The surface this binder covers lies on an AAA domain-containing protein from Hypocreales. It consists of a helix that displays a tryptophan among small alanines, and a neighbouring patch of threonines, aromatic rings and arginines. All structures and binding outcomes here are computed, and none has been measured.

Target sequence: MAAQFVWINGFPGVGKLTVARALCALLPSAQLIDNHSLIDQVSLPRTHASYNAERARIRDAAYSSAVYPRDDDDDDDDDDDDAQLARVVIFTDFFTAGTTGTEWAWAHHAAAARAGRPFLPVYLTCERGENLRRVVRPERGAAGSSKLTDAALVESFMDDSQIYRFPGLGVEIDTTAREPEETARLILDAMRAQVEESRA

Starting minibinder, 86 residues: GLMGLIVDFPIDALEKGMAPLYLFVVQFVKAMLPDDKEAVKRAEAIKAGNISEKERKKLAKKLIKALKKFREAMAKLPKDGKSNYN

The predicted pose of the binder on its target:
């Protein structure tokens, strides 16, 4: 059985990357595909008509490198394919329940299914005020990050939208008063429960 | 694109009998065709792991119907650029 595709979805500033890194510490072979690292590869401005197509192209390349079995010239050896599929894959995103966020969320689900990976959505939440304080923390904007640090803009997103949630699938975890390591253990518990449920 | 991932991939992977594919199909059918009792029943039956060619073809028809409903639902949702942010 291929290892799980863990999808961490939440508003900017909720702590997605910090939690994902804590989860990687519990899963040494896991591969993390952080949302901002994919965004940084896009050379088009967000207002460009082809921006979403370019995001999709980059996302599909990430699927080929991290989600699907490897397909290279010496792929007659199934051991290389099995090694890639043995690694938990973690994606972080801020996907809302509009057309784009919904389509992209289902693309993740379909990619996991194509790879034979169990798909586990994780919905991170945080009290509004604390989330907005996290958005403007200096370390979040450091090192040339493309992370969103405009609290007023994030607040407007909270007013107008909800993150996408699959009906009846995944776990919701409130991060307001939790350390990232505790959140990561809760995610690991959900991963174990998912595996137990599929064996029944 | 996305439709290719949803349609073409489930058909190919049914031949391989992968459990995560069956779960995806069940969840997608339930989300898109919640009132189609036959579709939900067929989708749930695949969890038993015994899928004949005849049952695969019937399920494939329901999956195509679910994809049509998905396209209709996406056309009704507001376009938003918020998912472009990190």
């Amino acid at each position: 059985m291929a290892a799980q595709f863990v999808w961490i979805n939440g508003f900017p500033g909720v702590g997605k990357l910090t939690v994902a890194r804590a989860l990687c510490a519990l899963l040494p072979s896991a591969q993390l595909i952080d949302n901002h690292s994919l965004i940084d590869q896009v050379s088009l401005p967000r207002t460009h008509a082809s921006y979403n197509a370019e995001r999709a192209r980059i996302r599909d390349a990430a699927y080929s490198s991290a989600v699907y079995p490897r397909d290279d010239d010496d792929d007659d050896d199934d051991d290389d394919d099995d090694a890639q599929l043995a690694r938990v894959v973690i994606f972080t995103d801020f996907f809302t329940a509009g057309t784009t966020g919904t389509e992209w969320a289902w693309a993740h689900h379909a990619a996991a299914a194509r790879a034979g990976r169990p798909f586990l959505p994780v919905y991170l939440t945080c009290e509004r005020g604390e989330n907005l304080r996290r958005v403007v923390r200096p370390e979040r904007g450091a090192a040339g990050s493309s992370k969103l640090t405009d609290a007023a803009l994030v607040e407007s997103f909270m007013d107008d939208s909800q993150i996408y949630r699959f009906p009846g699938l995944g776990v919701e975890i409130d991060t307001t008063a939790r350390e990232p390591e505790e959140t990561a253990r809760l995610i690991l518990d959900a991963m174990r429960a998912q595996v137990e449920e599929s064996r029944a | 694109g996305l439709m290719g991932l949803i349609v073409d991939f489930p058909i190919d992977a049914l031949e391989k009998g992968m459990a995560p594919l069956y779960l995806f199909v069940v969840q997608f059918v339930k989300a898109m065709l919640p009132d189609d009792k036959e579709a939900v029943k067929r989708a749930e039956a695949i969890k038993a792991g015994n899928i004949s060619e005849k049952e695969r073809k019937k399920l494939a028809k329901k999956l195509i119907k679910a994809l049509k409903k998905f396209r209709e639902a996406m056309a009704k949702l507001p376009k938003d650029g918020k998912s472009n942010y990190n």

At the outset, binder Phe24, Phe28 and Ala31 gather around target Trp106, while the binder's C-terminal tail reaches toward target Thr96 and Arg46. This design is the first running best.

## Variant 1: I6V, S83M, N86Q

The binder bearing I6V, S83M and N86Q is predicted to underperform the running best by a wide margin. Before the swaps, binder Ile6 grazes target Ala110, Ser83 hydrogen-bonds to target Thr96, and Asn86 rests against target Asn35 and His36. Methionine lacks serine's hydroxyl, a plausible cost, but the variant cannot be placed reliably and no swap is isolated.

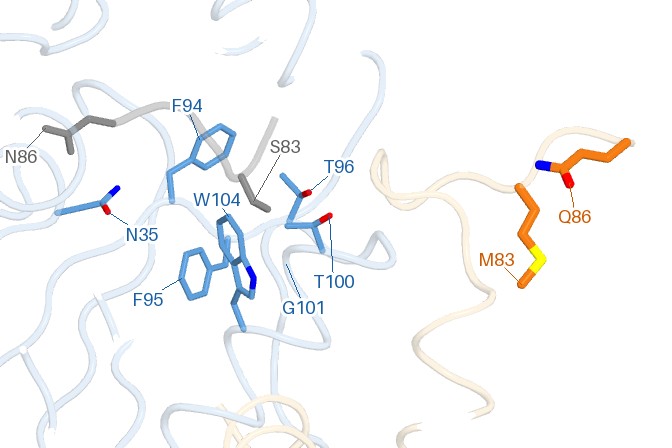
N86Q and S83M laid onto the earlier pose near target Asn35, Phe95 and Thr96, with old side chains gray, new ones orange and target residues blue. Dashes in these pictures mark polar contacts in a single prediction; a bond that most other predictions lack is treated as absent in the text.

## Variant 2: L5V, Y85L

Together, L5V and Y85L make predicted binding much weaker. Binder Leu5 originally touches target Ala110, and Tyr85 lies against target Arg46, Leu148, Leu153 and Phe157. Both replacements are smaller and may fall short of these partners, though no dependable structure emerges to confirm it.

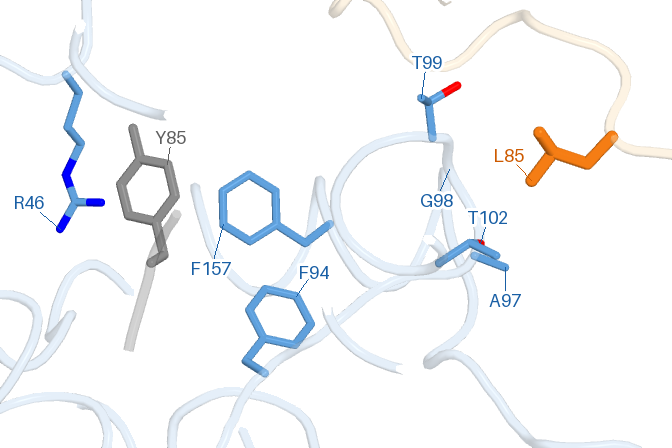
Y85L laid onto the earlier pose, with target Arg46, Phe94 and Phe157.

## Variant 3: L2P, F9E, L77K

With L2P, F9E and L77K, the modelled interface is likely far better than that of the running best. Binder Pro2 keeps leucine's contact with target Glu103 and exchanges target Ala107 for Trp104. Binder Glu9 and Lys77 only brush target Arg114 and Thr99, respectively, where their predecessors sat more closely. Binder Met3 and Ile6 gain packing on the target helix, while binder Gln27 and Phe70 lose some.

Proline may stiffen the binder's N-terminus, and glutamate may complement the arginine's positive charge, but the credit cannot be divided. All three swaps carry forward.

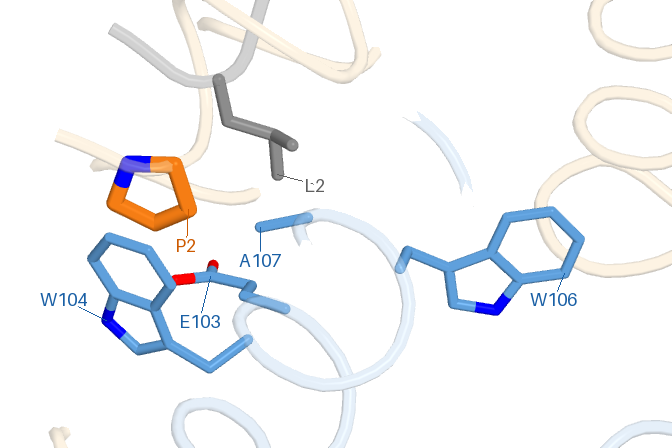
L2P beside target Glu103, Trp104, Trp106 and Ala107.

## Variant 4: P2L, M32Q, K47A

Versus the running best, the variant with P2L, M32Q and K47A is predicted to bind far worse. Binder Pro2 had touched target Glu103 and Trp104, Met32 had covered target Thr102 and Trp106, and Lys47 had no stable partner. The new arrangement is uncertain. Undoing the proline could matter, as could placing a polar glutamine against the tryptophan.

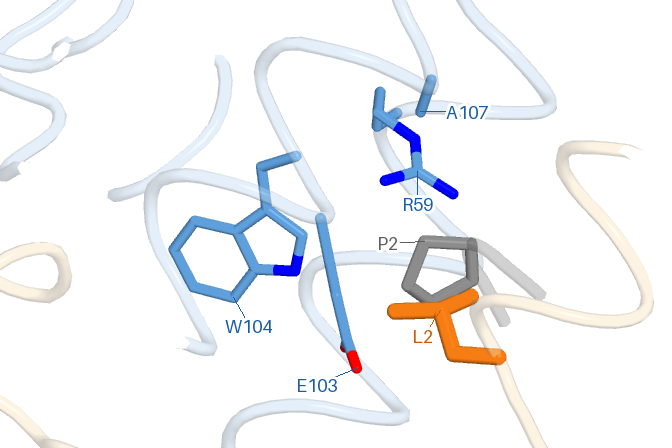
P2L with target Glu103, Trp104 and Ala107.

## Variant 5: L21V, Q27E

The L21V and Q27E swaps seem to hurt predicted binding. Shortening binder Leu21 to valine removes its contact with target Ala113. Binder Glu27 lies against target His109, but lacks glutamine's hydrogen bond to it and its packing on target Trp106. Glutamine can donate a hydrogen bond whereas charged glutamate only accepts, which may explain part of the loss.

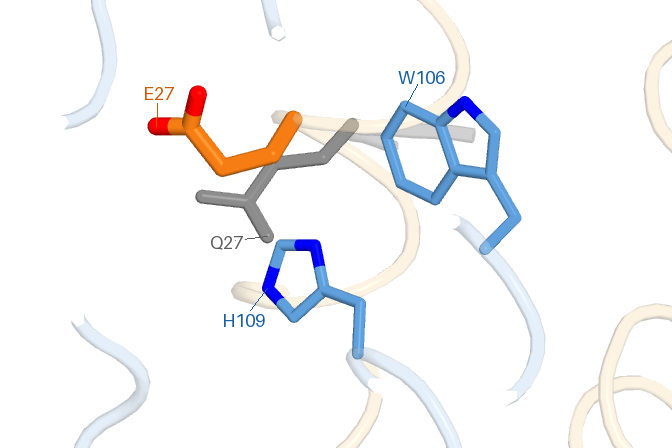
Q27E with target Trp106 and His109.

## Variant 6: P2N, E9D, L21M

Against the running best, the combination of P2N, E9D and L21M likely loses heavily on computed binding. Binder Asn2 gives up proline's contacts with target Glu103 and Trp104. Binder Asp9 turns a glancing contact with target Arg114 into a salt bridge, and Met21 moves from target Ala113 to that same arginine. The salt bridge apparently cannot offset the other changes: one attractive contact does not guarantee a better design.

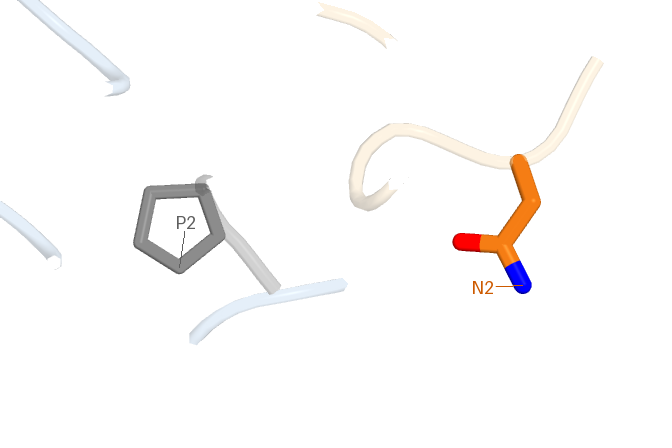
P2N, with the old binder laid onto the new pose and no target residue near enough to draw.

## Variant 7: F28M, D80E

The binder bearing F28M and D80E falls far behind the running best in the predictions. Binder Met28 still touches target Trp106, but a flexible chain replaces the flat ring, and binder Met32 loses its contact there. Binder Glu80 hydrogen-bonds to target Asn52, whereas the shorter aspartate reached target Thr96. Lost aromatic packing or a redirected tail could each be responsible.

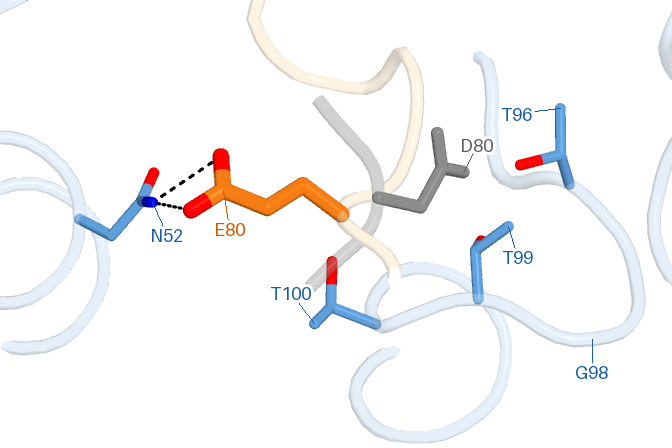
D80E with target Asn52, Thr96 and Thr99.

## Variant 8: I6F, K77R

I6F with K77R is expected to make binding much weaker. In the running best, binder Ile6 fits against target Trp106 and Ala107, while Lys77 skims target Thr99. Phenylalanine may be too bulky for the first site, but the variant has no trustworthy placement, and the arginine cannot be ruled out.

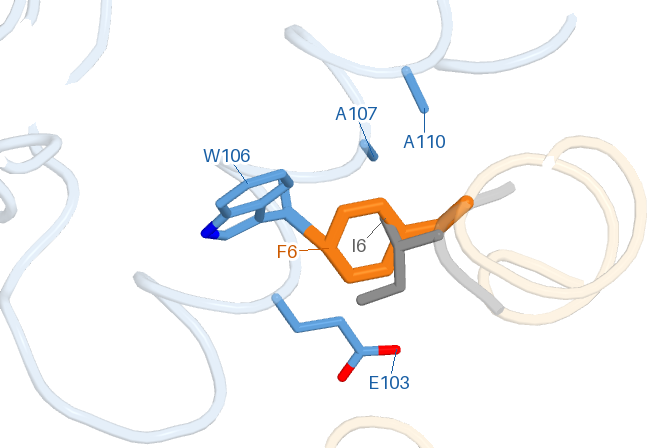
I6F with target Trp106, Ala107 and Ala110.

## Variant 9: P2T, N86A

For P2T and N86A, the computed interface is likely much worse than that of the running best. Binder Thr2 retains target Glu103 but lets go of Trp104. Binder Ala86 loses asparagine's hydrogen bonds to target His36 and Arg140, instead touching target Phe95 and bonding through its backbone to target Arg55. Losing proline's rigidity and asparagine's amide may unsettle both ends of the binder.

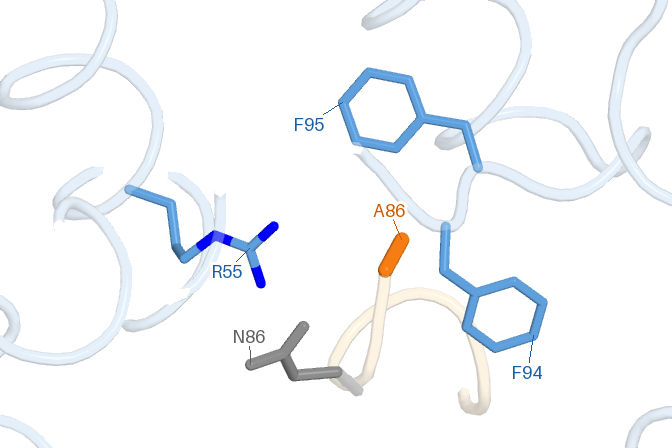
N86A near target Arg55, Phe94 and Phe95, with the old binder laid onto the new pose.

## Variant 10: A31Y, N84F

Versus the running best, the design with A31Y and N84F is modelled to bind far worse. Binder Ala31 had sat against target Trp106, and Asn84 had touched target Tyr51 and hydrogen-bonded to target Arg46, Asn52 and Arg55. No convincing complex results. Tyrosine may crowd the tryptophan, and phenylalanine cannot reproduce asparagine's side-chain hydrogen bonds.

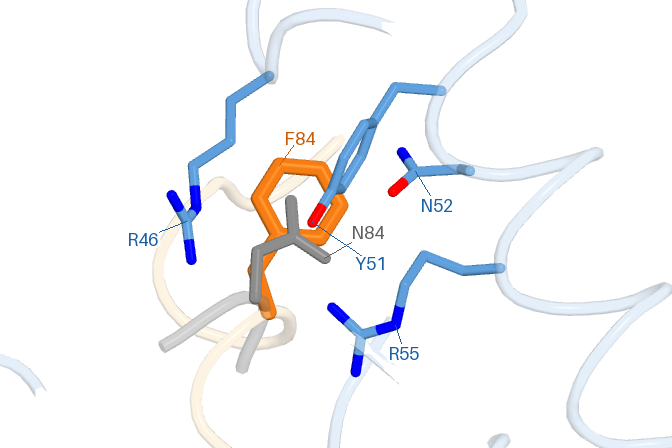
N84F laid onto the earlier pose among target Arg46, Tyr51, Asn52 and Arg55.

## Variant 11: I6V, R42L

The I6V and R42L swaps seem to help predicted binding. Binder Val6 keeps isoleucine's contact with target Trp106 but not Ala107, and binder position 42 has no steady partner before or after. The binder shifts: its Gln27 gains packing on target His109, and its Asp80 gains contact with target Gly98 and a hydrogen bond to the backbone of target Thr99. Binder Pro2, Lys82 and Asn84 lose some packing.

The smaller valine may let the binder reseat, or leucine may act through the binder's own fold. I6V also appeared in variant 1, so its companions and background evidently matter. Both swaps carry forward.

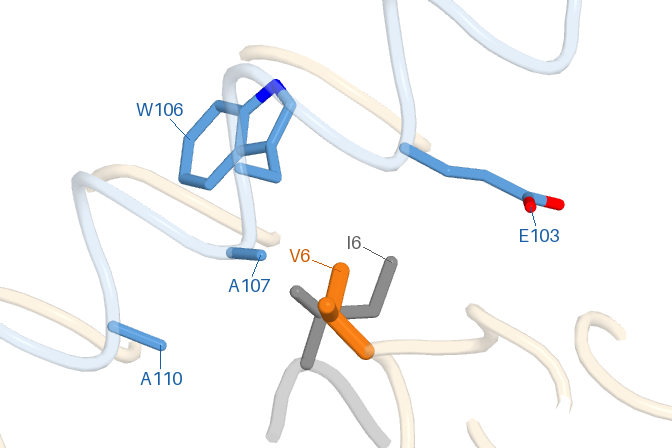
I6V with target Glu103, Trp106, Ala107 and Ala110.

## Variant 12: E9F, K82I, N84D

Against the running best, the set E9F, K82I and N84D likely loses by a large margin on predicted binding. Binder Glu9 by now packs against target Ala110 and forms a salt bridge with target Arg114, and phenylalanine keeps neither. In a shifted pose, binder Ile82 finds target Phe95, Thr100 and Trp104, where lysine had no lasting contact. Binder Asp84 adds a salt bridge to target Arg46, which asparagine merely rested against, and a hydrogen bond to target Tyr51. These gains may be outweighed by the loss of Glu9 and of packing by binder Asp80 and Asn86.

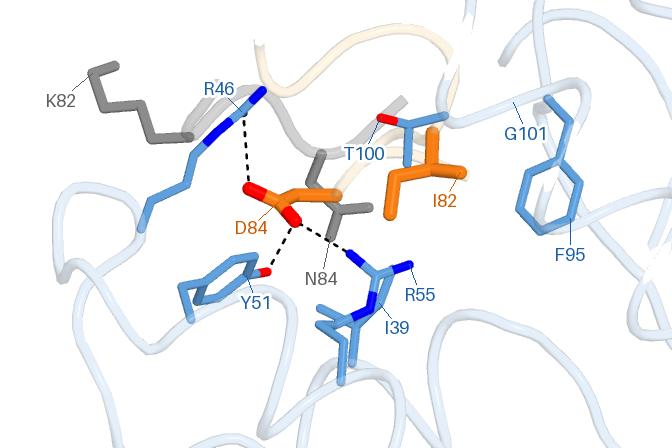
N84D and K82I near target Arg46, Tyr51 and Phe95, with the old binder laid onto the new pose.

## Variant 13: E9F, N84D

The binder bearing just E9F and N84D is predicted to underperform the running best severely. Binder Phe9 touches target Arg114 but cannot pair with its charge, while Asp84 again engages target Arg46 and Tyr51. The pose moves, costing binder Leu21 its contact with target Ala113 and Gln27 its hydrogen bond to target His109. K82I is therefore not needed for a large drop, though the other two swaps remain entangled.

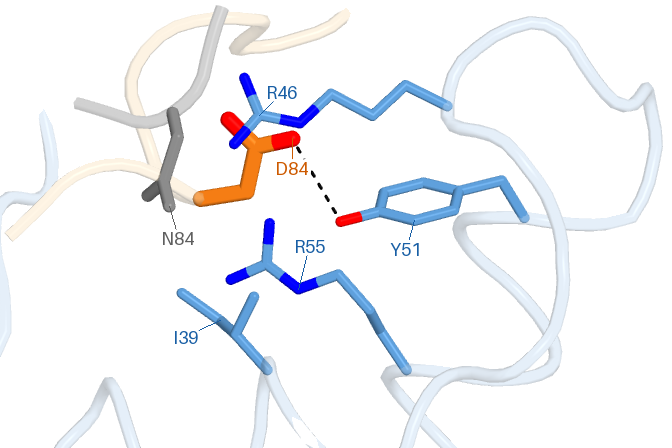
N84D near target Arg46, Tyr51 and Arg55, with the old binder laid onto the new pose.

## Variant 14: V25I, K82I, N84D

V25I, K82I and N84D make modelled binding much weaker. Binder position 25 stays out of the interface, Ile82 lightly brushes target Phe94, Phe95 and Gly101, and Asp84 forms a salt bridge with target Arg55. The binder shifts, and its Glu9, Asp80 and Asn86 lose packing on target Ala110, Thr99 and Phe95, respectively. Every variant containing N84D moves and fares poorly, suggesting that the charge draws the tail out of place, although this swap is never tested alone.

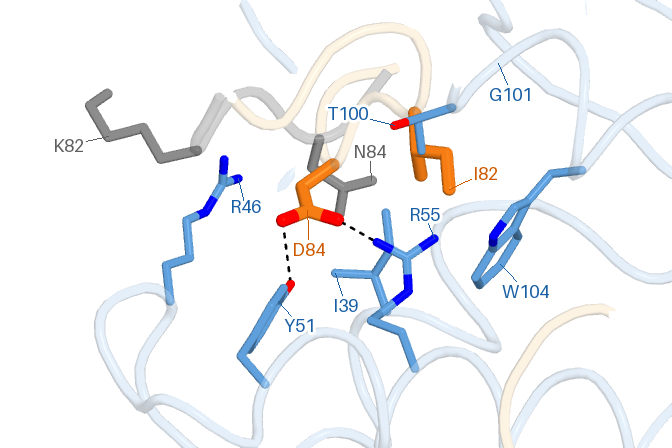
N84D and K82I near target Arg46, Arg55 and Gly101, with the old binder laid onto the new pose.

## Variant 15: L5K, V6I, F24Q

With L5K, V6I and F24Q, the predicted interface is likely far poorer than that of the running best. Beforehand, binder Leu5 has no consistent partner, Val6 touches target Trp106, and Phe24 spans target Trp106, His109, Ala110 and Ala113. The new contacts cannot be determined. Since isoleucine occupied position 6 in earlier running bests, replacing the broad nonpolar ring with glutamine is the likelier culprit.

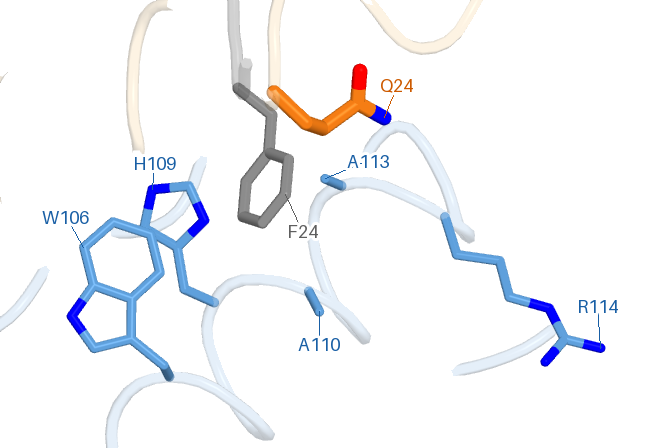
F24Q with target Trp106, His109, Ala110 and Ala113.

## Variant 16: Y85T, N86P

Versus the running best, the variant with Y85T and N86P is expected to bind far worse. Binder Tyr85 had only grazed target Phe94 and Thr96, while Asn86 had leaned on target Phe95 and Trp104. Branched threonine and cyclic proline both restrict the backbone and may keep the tail from settling, but there is no reliable pose to check this against.

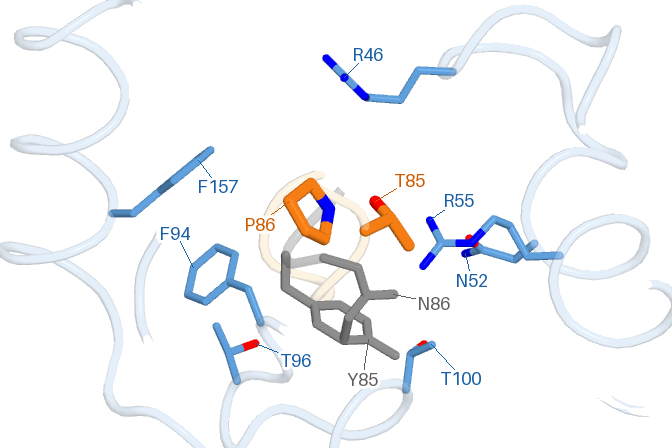
Y85T and N86P laid onto the earlier pose, with target Arg55, Phe94 and Thr96.

## What this target wants

The best design overall is variant 11, which carries L2P, I6V, F9E, R42L and L77K. It is predicted to bind far better than the starting design, and its interface is modelled with confidence.

Final sequence: GPMGLVVDEPIDALEKGMAPLYLFVVQFVKAMLPDDKEAVKLAEAIKAGNISEKERKKLAKKLIKALKKFREAMAKKPKDGKSNYN

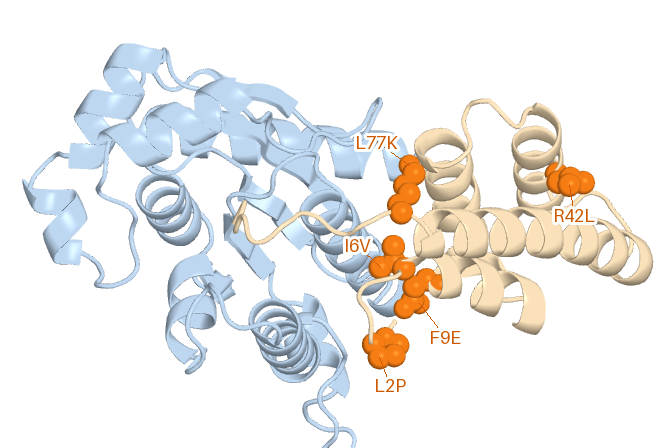
The final complex, with the target pale blue, the binder pale orange and side chains that differ from the start as orange spheres.

The predictions favor a nonpolar cluster around target Trp106, with aromatic rings at binder positions 24 and 28 and compact side chains at 6 and 31. Along the same target helix, they favor binder Leu21 against Ala113, a neutral Gln27 hydrogen-bonded to His109, and Glu9 paired with Arg114. Binder Pro2 also seems worth keeping, since every variant replacing it fares worse, albeit alongside other swaps.

In the tail, the favored side chains are short and polar: binder Asp80 bonds to target Thr99 and Thr100, Asn84 meets target Arg46, and Asn86 lies on target Phe95 and Trp104. The predictions disfavor combinations that crowd the tryptophan cluster, make it more polar, or remodel this tail, even when they add a salt bridge.